# Designing an antibody against a FeoA-like domain

An antibody facing this site has to cover exposed hydrophobic side chains and satisfy open backbone groups while working around charges of both signs. The target is a ferrous iron transporter FeoA-like domain-containing protein, and the binder is an antibody Fv, with each chain numbered sequentially. All structures and outcomes here are computed, so they describe predicted binding and not measurements.

Target sequence: MSESIQLHLLQRGQHGTITKVNGTGALRRRFVEMGIVKGETILLERHAPLGDPMAYFIKGYHLALRKEEAAQIEVVLG

Starting design: VH: QVQLKQSDAELVKPGASVKISCKASGYSFTRLVDHWVKQKPEQGLDWIGYILFFLGLPKYNEKFKDKVTLTADKSSSTASMHLNSLTSEDSAVYFCKRGLPADHYWGQGTTLTVSS VL: DILMTQSHKFMSTSVGDRVSITCKASQDVRVNLAWYQQKPGRSPKVLIYSATDRYTGVPDRFTGSGSGTDFTLTISNVQSEDLTDYFCQQSNVGGLTFGVGTKLELK

In silico complex, binder last:
């Protein structure tokens, strides 16, 4: 049984399938423009030494998110 | 409207170094990577590497790791590629590119000619 | 490395025809594939991204299909301005690779 976690909790090299995109207004619109939508697979590739910001791979491109932004995105592992 | 403007064509001697720049104008996501691509005449495109603007972290195609250094300046929205120890094999058009799934931006290309 | 193979370097066609250009990946790239058009001396222009999605302003005679390893760019009602080079690009976490291109020529 897989449980939903916030995106920033992925470990390096883990994949998650997006189950929910929170946030409001401009932030949510930016997520959609970046292809961050329910059902997409996202991978944590690497991060800065202290864990913020984080570099993800989604829909064929690399994307940096800050921890507070990634926290608005929920995933299930796999 | 986002545009990627690359530095002018270069004519250089073997053994020299060169810097090719790529500046974004208009709105640009610093969260994206800047990819660099090499195109020689009658040959396909070779991916050189990328630099993640926000982190300043490059990743290189192993083929180019000893030839190329990628840098980024977030304040000017400029990515740069430094090529060292130039030979005639480095003569090519070099492109920068950025993009999201729905937006794909390519620079105009920078022609590098290494004279023998 | 993911090898992108375009089986035909050259294809002949006539204005008004329907032509299909293929691209095969050596590994599963899901839908992380783009098609580009490139005219001599110009930067590549994206036609299709995410395997099937037409980029803004691209005529609907350009259609992308496929997923996984086998991808096709179909050009219906070929126009004279379409007689140029086309190549695919895969994207993965490790980087990009490109097909060598298919040149579409007048029959």

The target presents strands carrying Leu43, Glu45, Arg46, Phe57 and the stretch from Tyr61 to Leu65. Helices supply Arg30, Met34 and Glu69, and loops add Pro53, Lys59 and Gly60. Each variant is compared with the reference, meaning the best design up to that point, which is initially the starting design.

## CDR-H3 and CDR-L3 on either side of target Tyr61

Heavy L100G in CDR-H3, together with light V93S in CDR-L3, is predicted to impair binding. In the reference, heavy Leu100 lies against target Met34 and Tyr61. Light Val93 covers target Leu43, Glu45 and Phe57, and its backbone hydrogen-bonds to His62. Both edits remove hydrophobic surface, and the variant has no reliable pose from which to tell their effects apart.

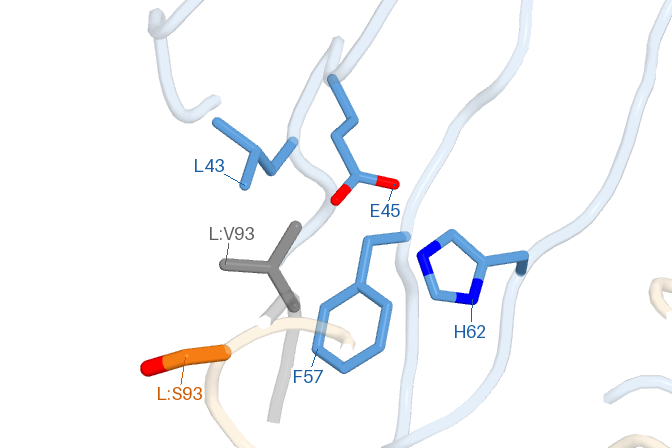
Light V93S near target Leu43, Glu45, Phe57 and His62, with the old side chain gray, the new one orange and target residues blue. These views use one predicted model apiece and draw its polar contacts as dashes; the text goes by what most predictions agree on, which may be fewer bonds.

Heavy L100G alone is predicted to improve binding, and it enters the reference. Glycine gives up the packing on target Met34 and only grazes Tyr61, so the contacts do not explain the gain; the loop may settle more easily without the side chain. The comparison implicates light V93S in the previous loss, plausibly because serine is too small and polar for the Leu43 and Phe57 patch.

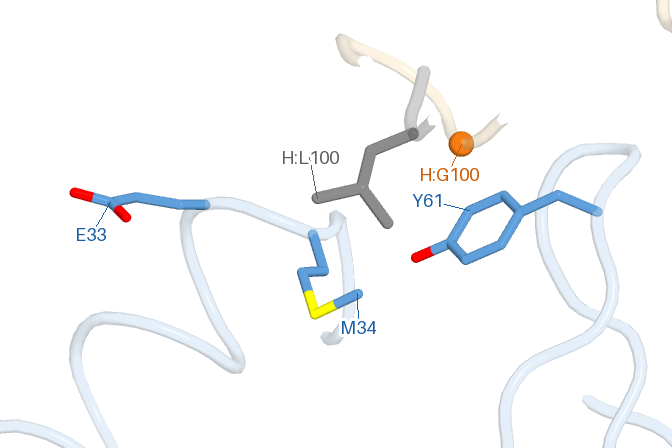
Heavy L100G beside target Glu33, Met34 and Tyr61.

## The strands around target His62

Binding is predicted to diminish with heavy Y50D in CDR-H2. The tyrosine rests on target His62 and hydrogen-bonds to Glu45 and Arg46, whereas the aspartate variant cannot be placed with confidence. A carboxylate brought near Glu45, and perhaps partly buried, is a likely liability.

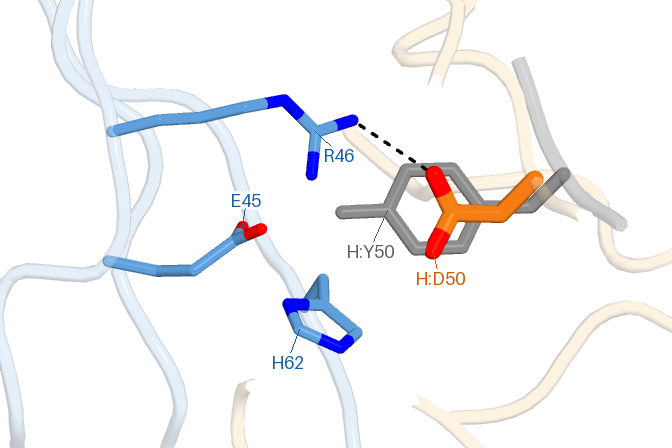
Heavy Y50D with target Glu45, Arg46 and His62.

Combining heavy V33L in CDR-H1 with heavy P58S in CDR-H2 is predicted to impair binding severely. Heavy Val33 had packed on target His62, and the Pro58 backbone had hydrogen-bonded to target Arg46. No dependable pose remains. Leucine may crowd the histidine or serine may loosen the loop, but neither edit is tested alone.

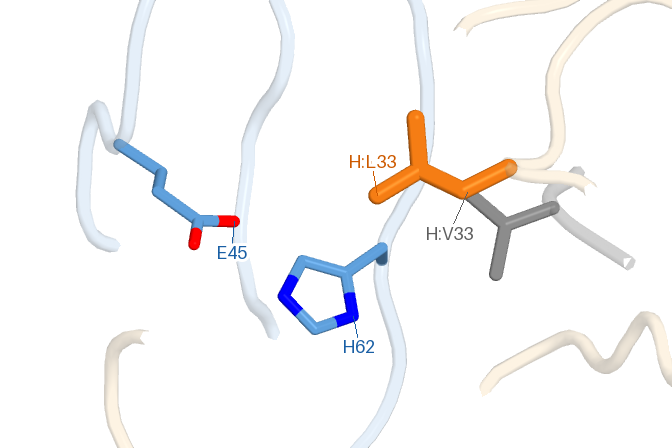
Heavy V33L facing target Glu45 and His62.

## Target Arg30, Glu69 and the Arg46 edge

The CDR-H1 charge reversal heavy R31E is predicted to diminish binding. Arginine forms a salt bridge with target Glu69. Glutamate pairs with target Arg30 instead and touches Met34, keeping the backbone hydrogen bond to Ala64, but it sits close to the like charge of Glu69. Heavy Phe54 also loses its packing on target Pro53 and Ala64. The new salt bridge apparently does not repay the repulsion and rearrangement.

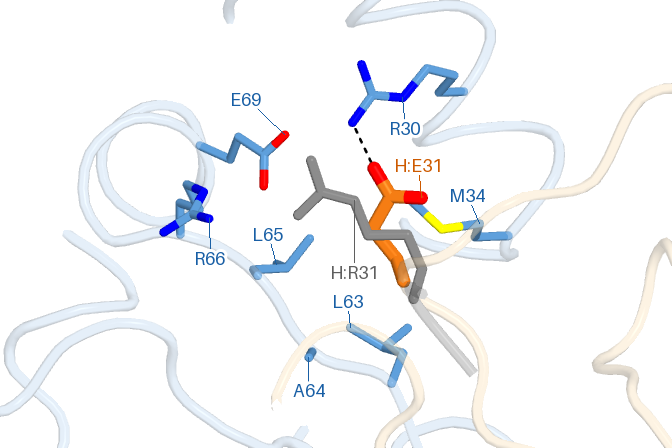
Heavy R31E among target Arg30, Met34, Ala64 and Glu69.

Heavy L57W in CDR-H2 is predicted to boost binding and is carried forward. Leucine's contact in the reference is a backbone hydrogen bond to target Arg46, while tryptophan spreads across Arg46, His47, Ala48 and Ala55. A broad, flat indole suits small alanines and the long arm of an arginine, and this added coverage probably accounts for the gain.

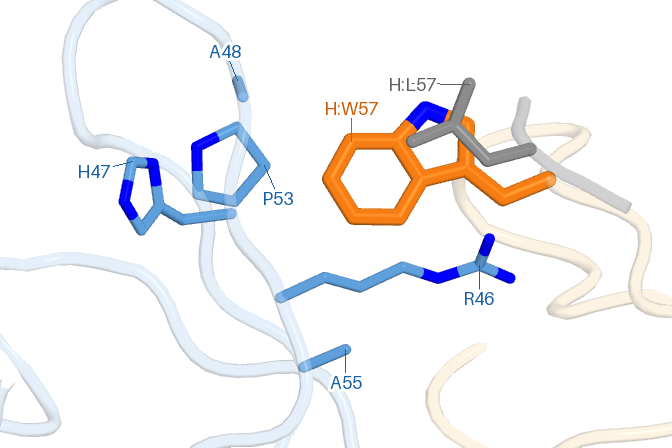
Heavy L57W alongside target Arg46, His47, Ala48 and Ala55.

With heavy R31T and the CDR-H3 edit heavy G99I, binding is predicted to diminish. Threonine barely reaches target Met34, forfeiting arginine's salt bridge to Glu69 and its hydrogen bonds to Ala64. Isoleucine packs on target Tyr61, which glycine had only brushed, but heavy Leu32 loses contact with that ring. The missing arginine is a plausible cause, although the edits are not separated.

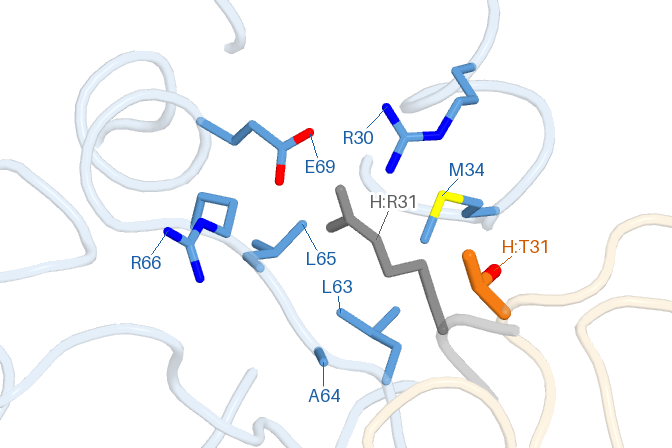
Heavy R31T near target Arg30, Met34, Ala64 and Glu69.

## The target's Lys59–Gly60 turn and its neighbors

Heavy G99R and P101H, both in CDR-H3, are together predicted to improve binding, and both join the reference. Where glycine scarcely met target Tyr61, arginine packs on it and hydrogen-bonds to the backbone of Lys59 and Gly60. Its guanidinium is a good donor for exposed carbonyls. Histidine retains proline's contacts with target Met34 and Tyr61 and extends to Glu33, Gly35 and Lys59. The pair comes out ahead even though heavy Tyr50 loses its hydrogen bonds to target Glu45 and Arg46.

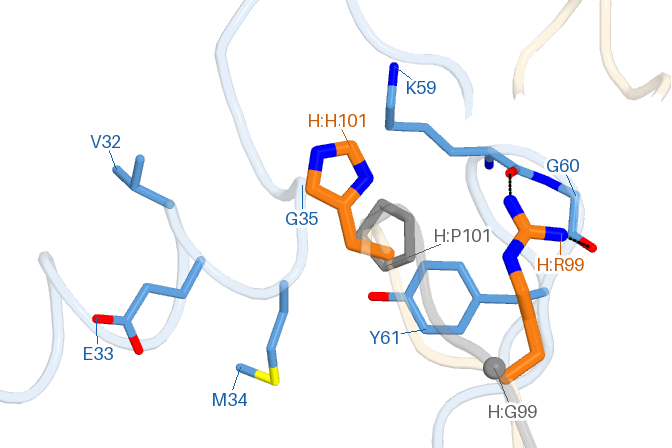
Heavy G99R and P101H with target Glu33, Met34, Gly35, Lys59, Gly60 and Tyr61.

## Along the target's His62–Ala64 strand

Heavy R31E paired with heavy V33P is predicted to impair binding sharply. Glutamate again trades the salt bridge with target Glu69 for one with Arg30, keeping the backbone bond to Ala64. Proline packs on target His62 as valine did. The charge reversal was already unfavorable alone, and proline may add strain in CDR-H1 that contacts would not reveal.

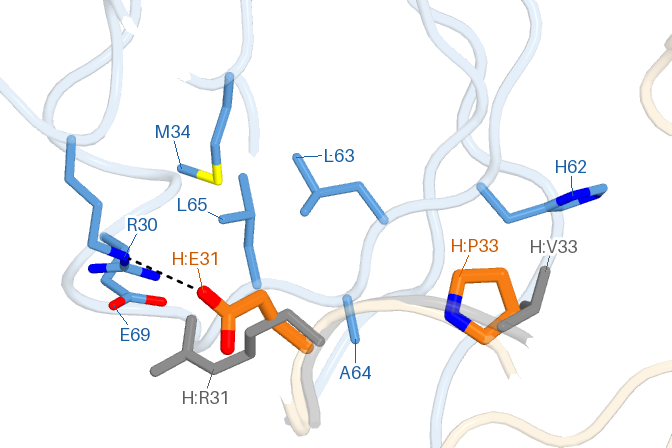
Heavy R31E and V33P near target Arg30, His62, Ala64 and Glu69.

Heavy Y50V is predicted to leave binding about the same, so the reference keeps tyrosine. Valine makes only marginal contact with target His62, but heavy Leu52 now packs on that residue and on Ala55, while heavy Arg31 loses contacts with Ala64. The ring seems dispensable in this background, which suggests that the earlier aspartate suffered more from its charge than its size.

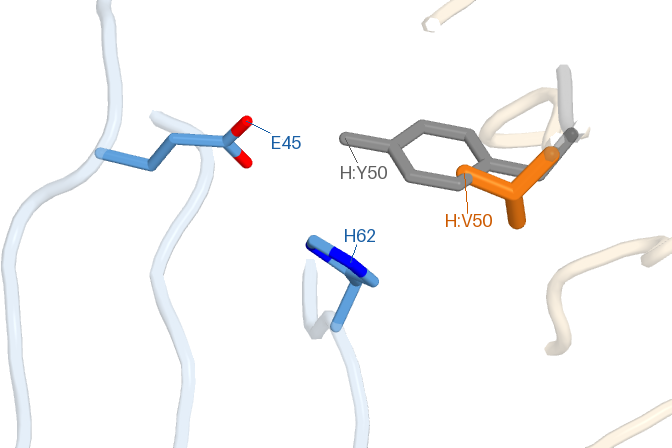
Heavy Y50V next to target Glu45 and His62.

Binding is predicted to improve with heavy P58T, which is adopted. Proline hardly touches target Arg46 in the current reference, whereas the threonine backbone hydrogen-bonds to it. Neighboring heavy Trp57 also packs on target Ala55 again. The benefit probably comes from how CDR-H2 sits, more than from any direct contact by the threonine side chain.

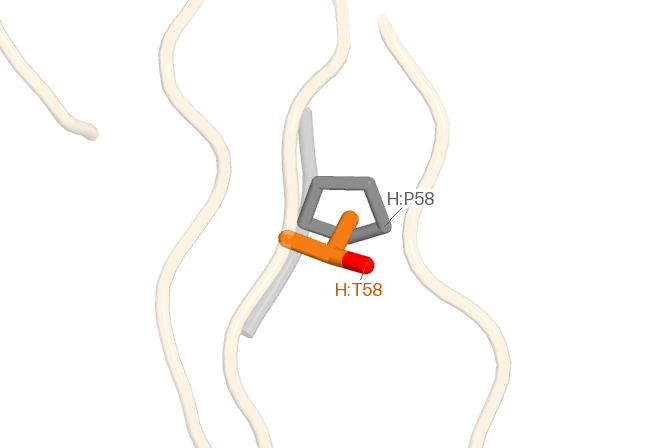
Heavy P58T, with no target residue close enough to be drawn.

## Target Gly60, Phe57 and the surrounding surface

A large impairment of binding is predicted for heavy R99E with light S91Q in CDR-L3. Glutamate still packs on target Tyr61, but it hydrogen-bonds to His62 in place of the Lys59 and Gly60 backbone. Heavy His101 also loses target Glu33 and Gly35. Glutamine keeps serine's packing and hydrogen bond at target Gly60. Suspicion therefore falls on the carboxylate, which cannot donate to carbonyls, though this pair does not isolate it.

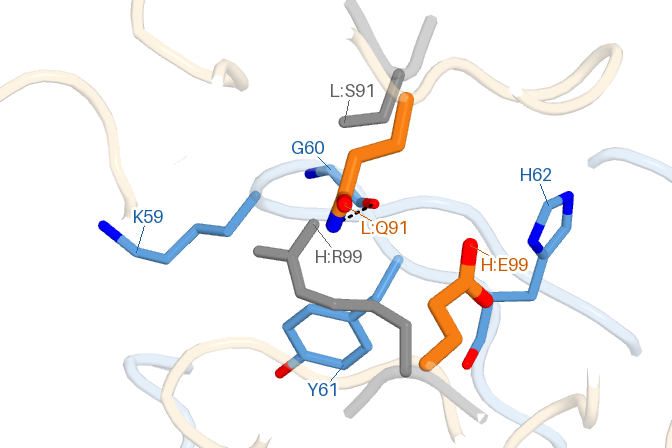
Heavy R99E and light S91Q around target Lys59, Gly60, Tyr61 and His62.

Heavy W57H plus light V93T is predicted to diminish binding greatly. Histidine packs on and hydrogen-bonds to target Arg46 but leaves the His47, Ala48 and Ala55 surface that tryptophan covered. Threonine, although shaped like valine, loses target Leu43 and only skims Glu45 and Phe57. Each edit puts a more polar group on a packing surface, and either or both could be responsible.

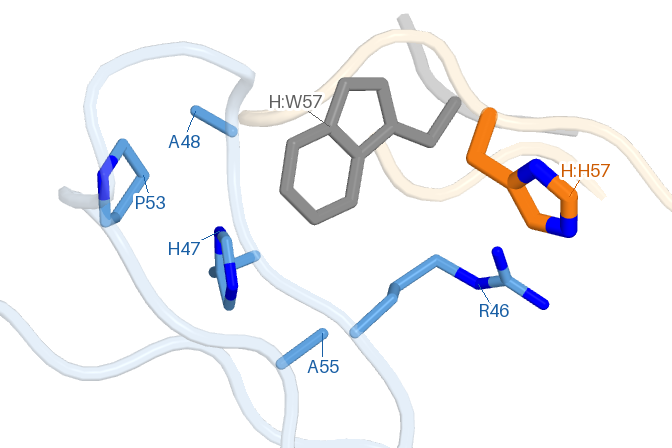
Heavy W57H beside target Arg46, His47, Ala48 and Ala55.

Light R30F in CDR-L1 and light N92D in CDR-L3 are jointly predicted to impair binding heavily. The original residues are peripheral, with arginine just reaching target Thr41 and asparagine just reaching Phe57. The variant yields no trustworthy pose, and such faint contacts do not explain the loss. The shift toward negative charge or a change in loop shape might matter.

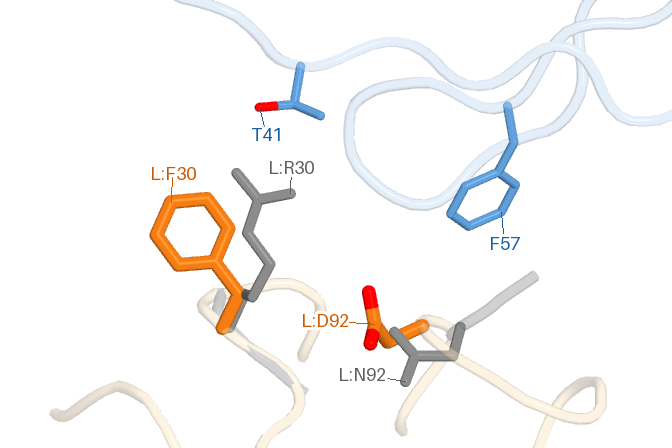
Light R30F and N92D near target Thr41 and Phe57, with the variant laid onto the reference pose.

On its own, heavy R99I is predicted to diminish binding by a wide margin. Isoleucine cannot make arginine's hydrogen bonds to the backbone of target Lys59 and Gly60, and it barely meets Tyr61. This variant isolates heavy position 99 and suggests that it needs reach and hydrogen-bond donors, which hydrophobic bulk does not replace.

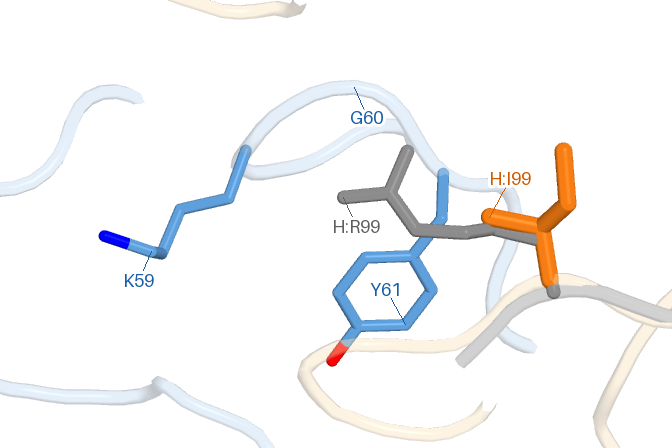
Heavy R99I with target Lys59, Gly60 and Tyr61.

## The rim at target Pro53

Little change in binding is predicted for heavy F29I in CDR-H1 with heavy L55Y in CDR-H2, and neither is kept. Isoleucine drops phenylalanine's packing on target Met34 and Leu63, while tyrosine sits on target Pro53 as leucine did. Heavy Trp57 gains contact with Pro53 as heavy Phe54 loses Pro53 and Arg66. These edge contacts may be interchangeable, or the two edits may offset each other.

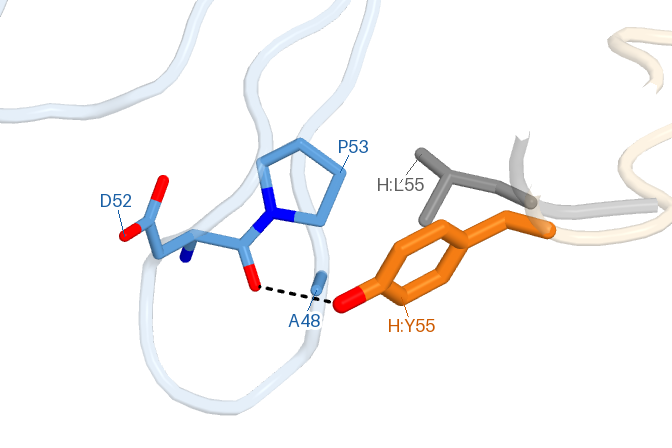
Heavy L55Y near target Ala48, Asp52 and Pro53.

Heavy F54M in CDR-H2 with heavy D103E in CDR-H3 is predicted to boost binding, and the pair enters the reference. Phenylalanine had packed on target Pro53, Ala64 and Arg66, whereas methionine only brushes Ala64. Neither acid at heavy position 103 makes steady contact with the target. Heavy Arg31 gains packing on target Leu63, perhaps because a flexible methionine leaves more room, but the contacts offer no clear explanation and neither edit can be credited alone.

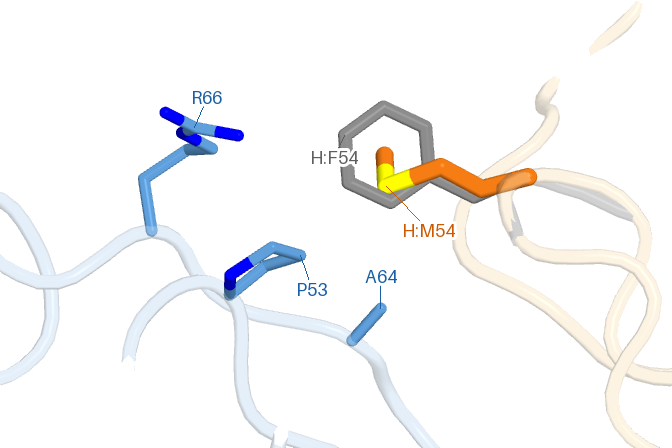
Heavy F54M beside target Pro53, Ala64 and Arg66.

## The assembled interface

This last variant is the best overall. It has a confidently modelled interface and is predicted to bind far better than the starting design. It carries heavy F54M, L57W, P58T, G99R, L100G, P101H and D103E, with the light chain unchanged.

Final design: VH: QVQLKQSDAELVKPGASVKISCKASGYSFTRLVDHWVKQKPEQGLDWIGYILFMLGWTKYNEKFKDKVTLTADKSSSTASMHLNSLTSEDSAVYFCKRRGHAEHYWGQGTTLTVSS VL: DILMTQSHKFMSTSVGDRVSITCKASQDVRVNLAWYQQKPGRSPKVLIYSATDRYTGVPDRFTGSGSGTDFTLTISNVQSEDLTDYFCQQSNVGGLTFGVGTKLELK

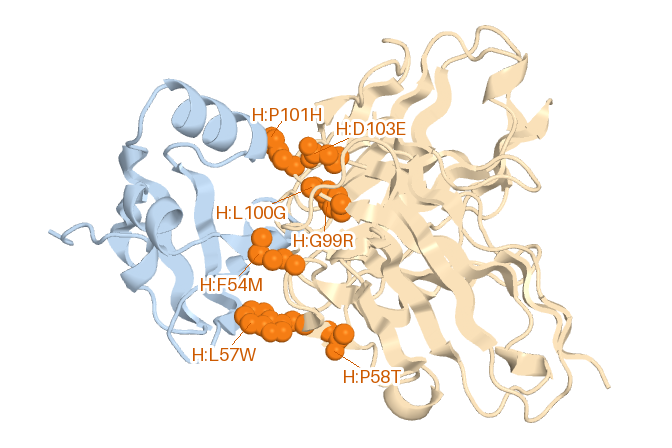
The whole final complex, with the target pale blue, the binder pale orange and the side chains that differ from the start as orange spheres.

## What the target asks of a binder

The predictions favor arginine at heavy position 99, donating hydrogen bonds to the target's Lys59–Gly60 backbone and lying against Tyr61. Glycine suits heavy position 100, and histidine at 101 covers target Met34 and Gly35, although it is tested only alongside the arginine. They also favor arginine at heavy position 31 to pair with target Glu69 and engage the Ala64 backbone.

For packing, the predictions favor a broad aromatic at heavy position 57 over target Arg46, His47, Ala48 and Ala55, with threonine next to it at 58. A compact hydrophobe such as valine suits light position 93 on the target's Leu43 and Phe57 patch. Heavy Val33 is worth keeping against target His62, though its replacements are tested only in pairs. Heavy position 50 accepts tyrosine or valine, and the rim near target Pro53 appears adaptable.

The predictions argue against acids at heavy positions 31 and 50, and probably at 99, and against a purely hydrophobic residue in place of heavy Arg99. Smaller or more polar residues at heavy 57 and light 93 look risky, as does changing light Arg30 and Asn92 together. Extra bulk in CDR-H3 is not favored for its own sake, since removing heavy Leu100 helps while the useful arginine beside it has specific backbone partners.